The target is a SiaC family regulatory phosphoprotein domain-containing protein from Microscilla, possibly just one domain of it: MDSLIIKSGKDTPFVCFDTNNNIFEISGESYSVLPNEFYEPVLQWLRNYLSTNRLPITLNIQFSYFNTSTYSPLCELLTTLERYQSNIGEEVTVNWFASQDDNEMINDAHFLKSSFCNLCFKVLPIQAAA

The starting binder is a nanobody, numbered sequentially along its chain: EVQLAESGGGLVEPGGSLRLSCAASGRTSGIAIMGWGRQAPGKQRELVATIFLFGVTNYVDSVKGRFTISRDNAKNTVYLQMNSLKPEDTAVYYCNAQQVTRRDGLEQSWGQGTQVTVSS

Co-folded model of the target and the binder:
């Protein structure tokens, strides 16, 4: 199955789900007023890929910003990955990178981590040029 | 452990260009971010450009539009193209890597530095 690559848009993030190494990335800003139009194809792709994949997956998340409407599709993506891990026994790792100076993002990441306790979910404060 | 080797520093006139390179070797798996910091005389070291593994870049305002960070993942090498150099860009430039550890953390590594001098 071909990798999913979506270039960042005005209010939508970059997406690269690389099927060659099972390293998946979502990065940039997510504040679309129509998040389902962006995220539903991503979720459909993911469900299709996971129906035939049986290997471990790493998801790297690096948002500089995301709005409240992004929570629902993000939670659905994380739920899909948690079910995959449970159903087939292969580990899913989520690495959430946040600027060490962005306390709101770090708090949001920890909230999501607490909601998905069966995933290997890491909140990773980083130093980025700003 | 990861080792970082910088090259490409030198003396250049204002308005000139330099290209810095940094090769990572040793235990390079898990490097999530590479970047460049600089330390001018009497100042604290600051990150000026960073690049995430799959291409997201960040810059401080003072170098935006003049500096471009890029990477070659096959060579574990990061580059800093510095154009329109100014005397205030004079500093020792250090390569930076931030590597995901097994214990839910990041390990930060710095190179030994390469001098960039912008002077008439």
């Amino acid at each position: 199955m071909d990798s999913l690559i979506i270039k960042s848009g005005k209010d939508t993030p970059f997406v690269c789900f690389d099927t060659n190494n099972n390293i998946f990335e979502i990065s940039g800003e997510s504040y679309s007023v129509l998040p389902n139009e962006f995220y539903e194809p991503v979720l459909q792709w993911l469900r299709n890929y996971l129906s035939t994949n049986r290997l471990p997956i790493t998801l790297n998340i690096q948002f500089s910003y995301f709005n409240t409407s992004t929570y629902s599709p993000l939670c659905e993506l994380l739920t899909t990955l948690e079910r995959y891990q449970s159903n087939i026994g292969e580990e899913v790792t989520v690495n959430w990178f946040a600027s060490q100076d962005d306390n709101e993002m770090i708090n949001d990441a920890h909230f999501l981590k607490s909601s998905f306790c069966n995933l290997c979910f890491k909140v990773l404060p980083i130093q980025a040029a700003a | 452990e990861v080792q970082l080797a910088e090259s490409g520093g030198g003396l250049v006139e204002p308005g000139g260009s330099l290209r810095l390179s940094c090769a990572a070797s040793g235990r390079t798996s898990g490097i999530a971010i590479m970047g460049w910091g600089r330390q001018a005389p009497g100042k604290q070291r600051e990150l000026v450009a960073t690049i995430f593994l799959f291409g997201v870049t960040n810059y401080v305002d003072s170098v935006k539009g003049r500096f471009t960070i890029s990477r070659d993942n096959a060579k574990n090498t990061v580059y800093l193209q510095m154009n329109s150099l100014k005397p205030e860009d004079t500093a020792v430039y250090y390569c930076n890597a931030q590597q995901v550890t097994r214990r839910d953390g990041l390990e930060q590594s710095w190179g030994q530095g390469t001098q960039v001098t912008v002077s008439s």

The site runs across the target's strands, from Phe14, Cys16, Asp18, Ile23 and Glu25 to Phe97, Leu124 and Ile126, and continues onto its tail, Gln127 to Ala130. All structures and binding effects here are computed rather than measured, and they may be mistaken.

The first design changes glutamine 98 to asparagine and valine 100 to proline, both in CDR3. Predicted affinity decreases sharply. Originally, Gln98 hydrogen-bonds to the backbone of target Gln127, and Val100 rests on target Phe97 and Leu124. The variant cannot be placed reliably; a shorter amide may fall short, or proline may distort the loop.

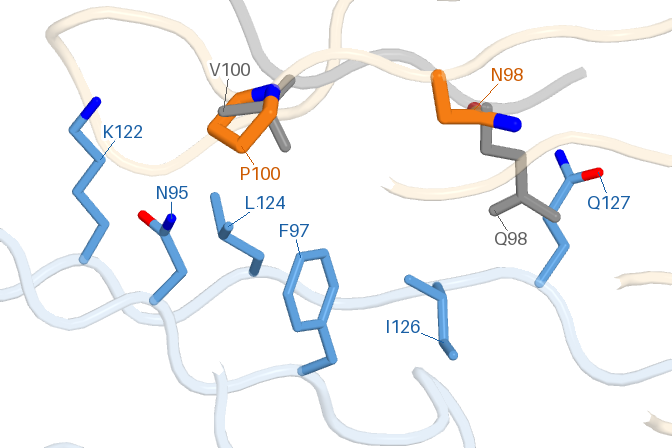
Glutamine 98 to asparagine and valine 100 to proline near target Phe97, Leu124 and Gln127, with old side chains gray, new ones orange and target residues blue. Only one of the repeated predictions is pictured each time, with dashes for its possible hydrogen bonds; the text counts only contacts that most of the models share.

Changing phenylalanine 52 to tryptophan in CDR2 leaves predicted affinity about the same. The larger ring keeps the contact with target Phe97 and also reaches Glu25, Asn60 and Gln62. There seems to be room for it, but covering these polar neighbors brings no evident gain.

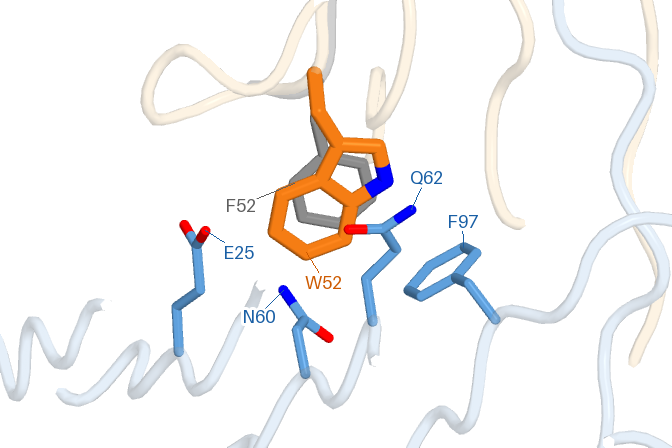
Phenylalanine 52 to tryptophan, with target Glu25, Asn60, Gln62 and Phe97.

With tyrosine 59 to leucine in CDR2 and valine 100 to isoleucine, the calculation shows no real preference. Position 59 only grazes the target's tail either way, and Ile100 covers target Phe97 and Leu124 as valine does, a conservative exchange on a hydrophobic patch. The binder's Phe54 adds a backbone hydrogen bond to target Glu25, without apparent benefit.

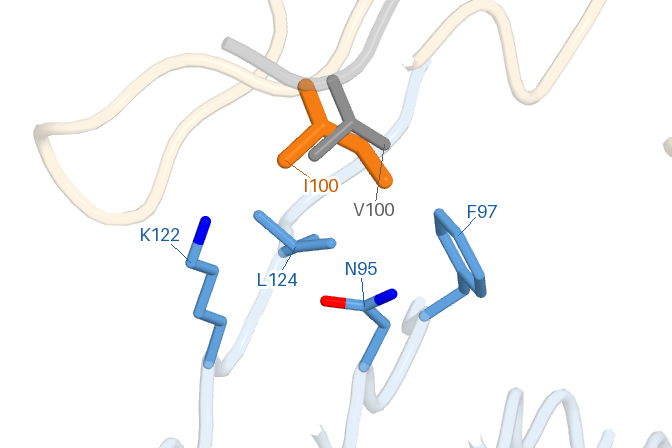
Valine 100 to isoleucine, beside target Phe97 and Leu124.

The next design combines arginine 103 to serine with leucine 106 to isoleucine in CDR3, and predicted affinity increases. Neither residue at 103 touches the target consistently. Ile106 keeps leucine's contacts with target Leu124 and Ile126 and adds Phe97, while the binder's Asp104 loses its salt bridge to target Lys113. Better hydrophobic packing is a plausible cause, though the changes are not separated. Both carry forward.

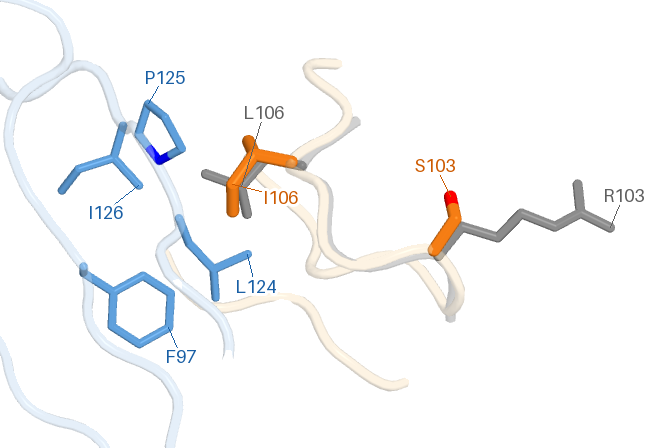
Leucine 106 to isoleucine and arginine 103 to serine, with target Phe97, Leu124 and Ile126.

Tyrosine 59 to leucine with glutamine 98 to valine is strongly disfavored by the calculation relative to the best design so far. No dependable binding geometry emerges. Since Leu59 was tolerated earlier, suspicion falls on Val98, whose side chain cannot replace glutamine's hydrogen bond to the backbone of target Gln127.

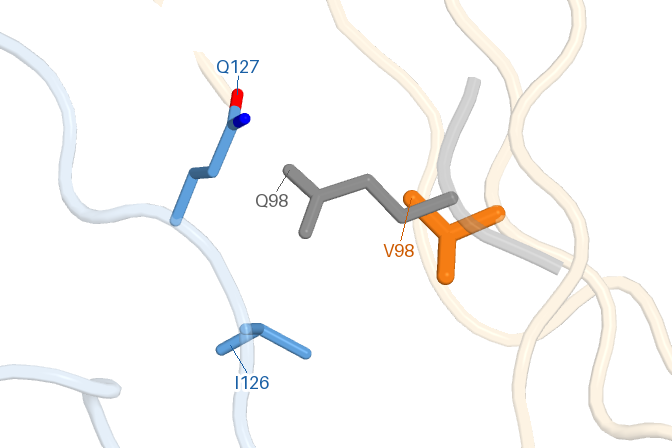
Glutamine 98 to valine, next to target Ile126 and Gln127.

Predicted affinity increases when phenylalanine 54 to arginine in CDR2 is paired with glutamine 108 to valine in CDR3. Phe54 lay against target Phe14, Cys16 and Glu25. Arg54 still covers Phe14 and Cys16, makes a salt bridge with Asp18, and hydrogen-bonds through its backbone to Glu25. A long aliphatic stem with a positive tip suits this partly greasy, partly acidic surface. Val108 gives up a hydrogen bond to target Gln127, so arginine looks the likelier contributor. The pair is kept.

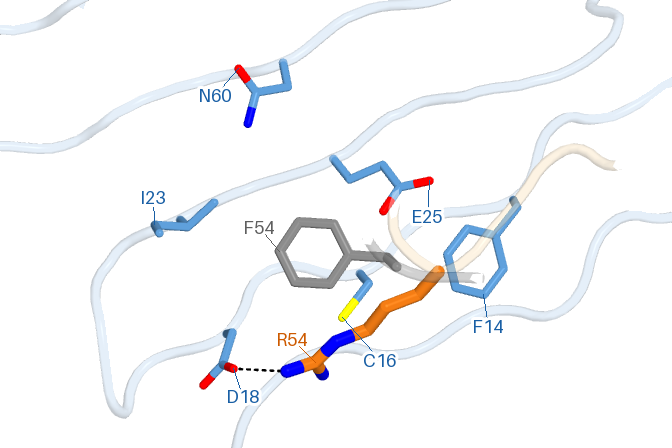
Phenylalanine 54 to arginine, among target Phe14, Cys16, Asp18 and Glu25.

Changing asparagine 58 to threonine in CDR2 and isoleucine 106 to proline brings a large decrease in predicted affinity. Thr58 gains a hydrogen bond to the backbone of target Ala129 as the binder's Thr50 loses one. Pro106 touches target Leu124 and Pro125 but abandons Phe97 and Ile126, and uncovering that hydrophobic patch may be the main cost.

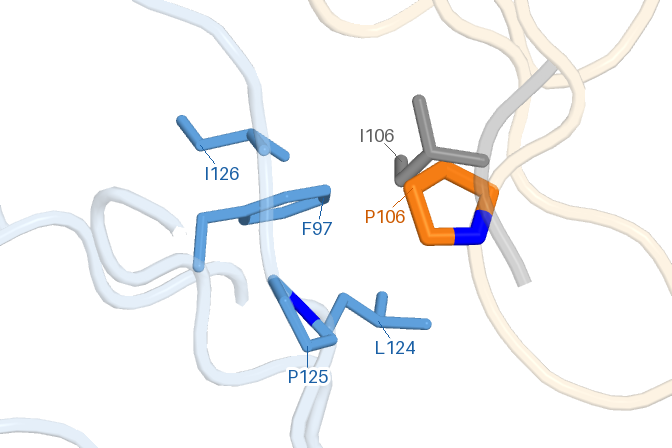
Isoleucine 106 to proline, with target Phe97, Leu124, Pro125 and Ile126.

The calculation strongly disfavors phenylalanine 52 to serine together with leucine 53 to serine. In the best design so far, Phe52 lies against target Glu25, Ser27, Gln62 and Phe97, and Leu53 against Glu25 and Asn60. Small polar side chains presumably cannot fill this space, and the complex is left without a reliable arrangement.

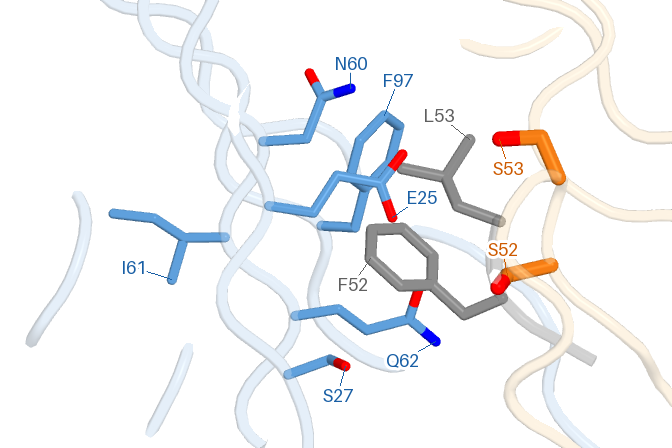
Phenylalanine 52 to serine and leucine 53 to serine, facing target Glu25, Asn60, Gln62 and Phe97.

Phenylalanine 52 to serine is next combined with isoleucine 106 to leucine, and predicted affinity decreases steeply. Both original residues touch target Phe97, and the variant has no trustworthy placement. The starting design accommodates Leu106, which points to the missing aromatic ring as the larger problem.

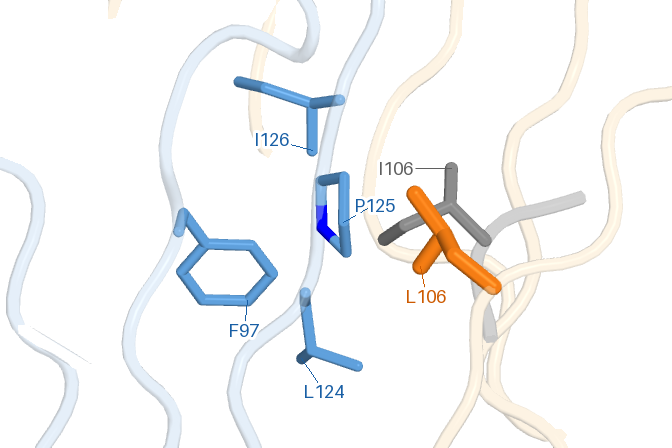
Isoleucine 106 to leucine, near target Phe97, Leu124 and Ile126.

On its own, glutamine 99 to arginine in CDR3 is disfavored by the calculation. Neither side chain makes a lasting target contact. Over in CDR2, Phe52 and Leu53 lose some packing while Arg54 gains some, so the effect may be indirect; the contacts do not really explain it.

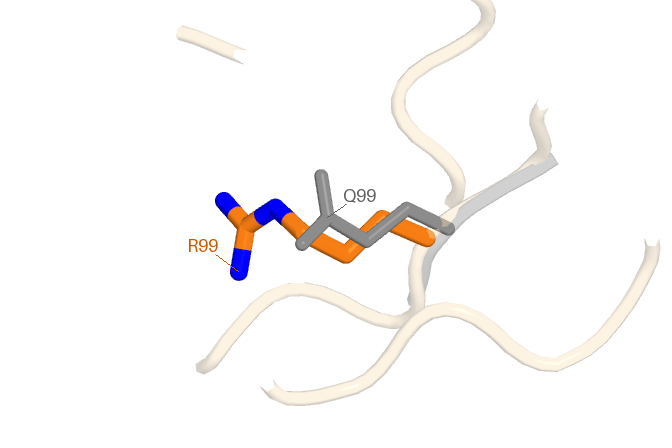
Glutamine 99 to arginine, with no target residue close enough to draw.

For arginine 54 to threonine with tyrosine 59 to isoleucine, predicted affinity decreases greatly. Thr54 touches only target Glu25, giving up the Asp18 salt bridge, the packing on Phe14 and Cys16, and the backbone hydrogen bond. The binder's Thr50 also lets go of the target's tail. Position 59 stays peripheral, so losing arginine's reach and charge is the likelier explanation.

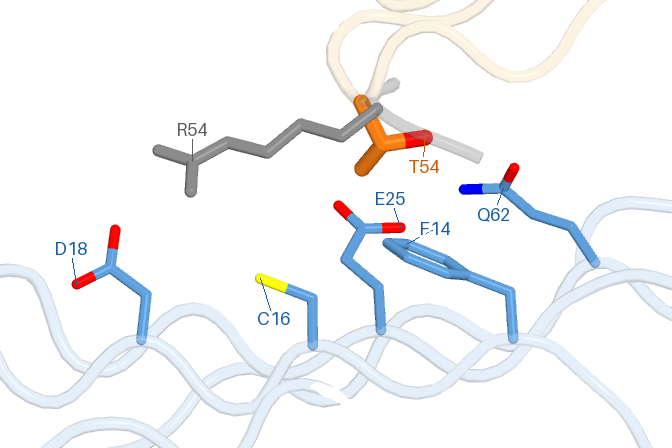
Arginine 54 to threonine, with target Phe14, Cys16, Asp18 and Glu25.

Valine 56 to glycine, a single change in CDR2, is favored by the calculation. Valine leaned on target Ser27, whereas glycine hydrogen-bonds through its backbone to Glu25. The binder's Leu53 now meets target Ile23, and Arg54 packs against Asp18. Removing the side chain may let the loop settle against the strands, apparently outweighing the loss of binder Thr50's hydrogen bond to target Ala129. This becomes the best design so far.

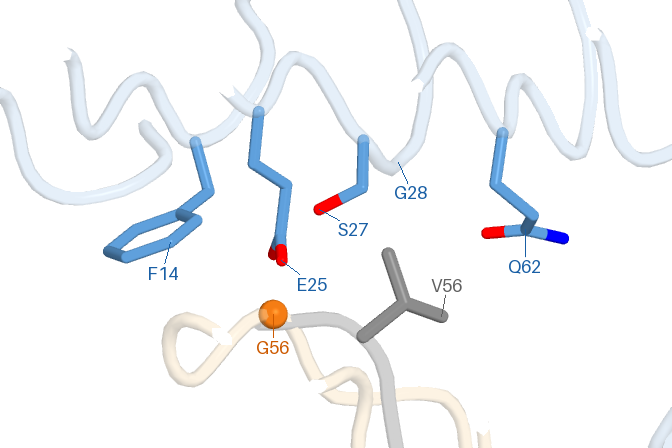
Valine 56 to glycine, near target Glu25 and Ser27.

Phenylalanine 52 to serine with valine 108 to glutamine sends predicted affinity far down. Ser52 hydrogen-bonds to target Glu25 and Gln108 to target Gln127, but the ring's packing on Gln62 and Phe97 is gone. Every design containing Ser52 fares this poorly, suggesting that hydrogen bonds do not replace that buried surface.

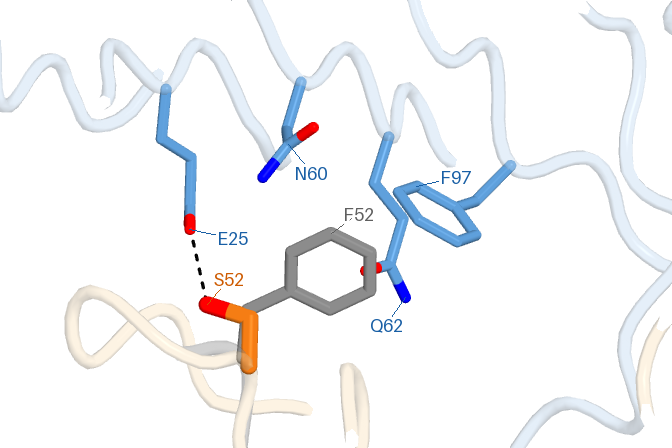
Phenylalanine 52 to serine, with target Glu25, Gln62 and Phe97.

Isoleucine 33 to histidine in CDR1, alongside glycine 56 to serine, is heavily disfavored by the calculation. With no credible complex to inspect, either could be responsible. Histidine puts a polar ring where isoleucine packed on target Ile126, and serine may disturb the backbone approach to target Glu25.

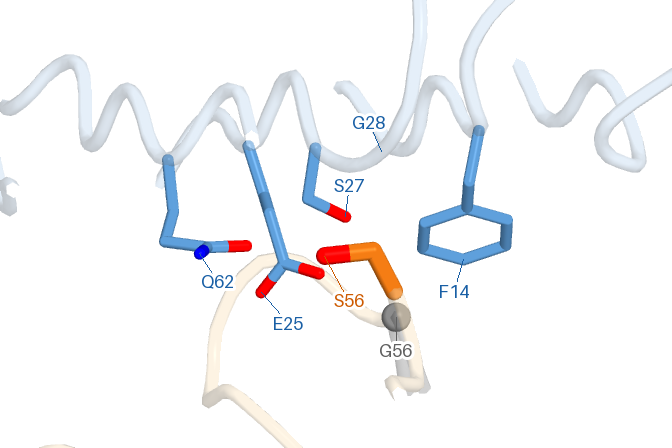
Glycine 56 to serine, with the variant laid onto the earlier design's pose near target Glu25 and Ser27.

Asparagine 58 to leucine with valine 108 to histidine leaves predicted affinity essentially unchanged. Leu58 trades a hydrogen bond to the backbone of target Ala129 for packing on Ser64, and the binder's Thr50 recovers its own bond to Ala129, perhaps compensating. His108 rests on target Gln127 as valine does. Neither change is kept.

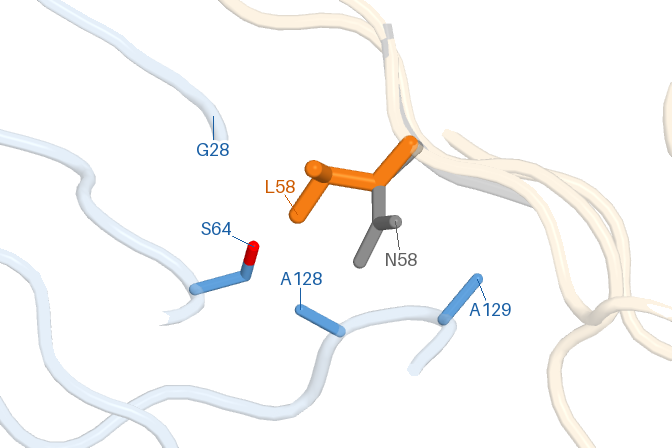
Asparagine 58 to leucine, with target Ser64, Ala128 and Ala129.

The best design overall carries Arg54, Gly56, Ser103, Ile106 and Val108. It has a confidently modelled interface and a predicted affinity far above that of the start: EVQLAESGGGLVEPGGSLRLSCAASGRTSGIAIMGWGRQAPGKQRELVATIFLRGGTNYVDSVKGRFTISRDNAKNTVYLQMNSLKPEDTAVYYCNAQQVTRSDGIEVSWGQGTQVTVSS

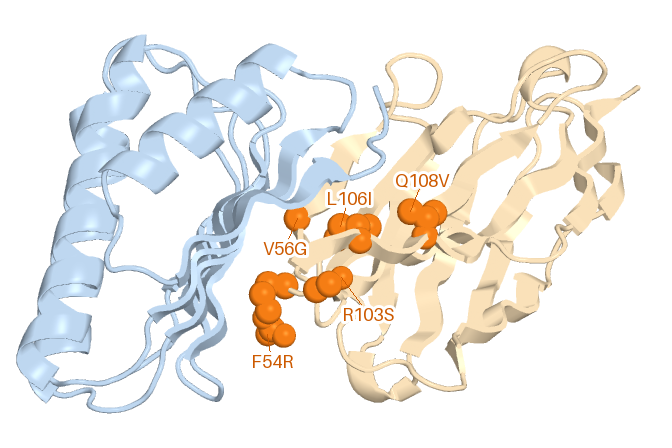
The whole final complex, with the target pale blue, the binder pale orange and side chains that differ from the start as orange spheres.

Against this target, the predictions favor hydrophobic cover for its Phe97, Leu124 and Ile126: an aromatic ring at binder position 52 and branched aliphatic side chains at 33, 100 and 106. On the target's acidic strands, they favor arginine at binder position 54, reaching Asp18, and glycine at 56, whose backbone meets Glu25. Binder Gln98 appears worth keeping to hold the backbone of the target's tail, while 58, 59 and 108 seem more permissive. The calculation disfavors arginine at 99, as well as designs with serine at 52, shorter side chains at 54 or 98, or proline at 100 or 106, although these were all tried alongside other changes.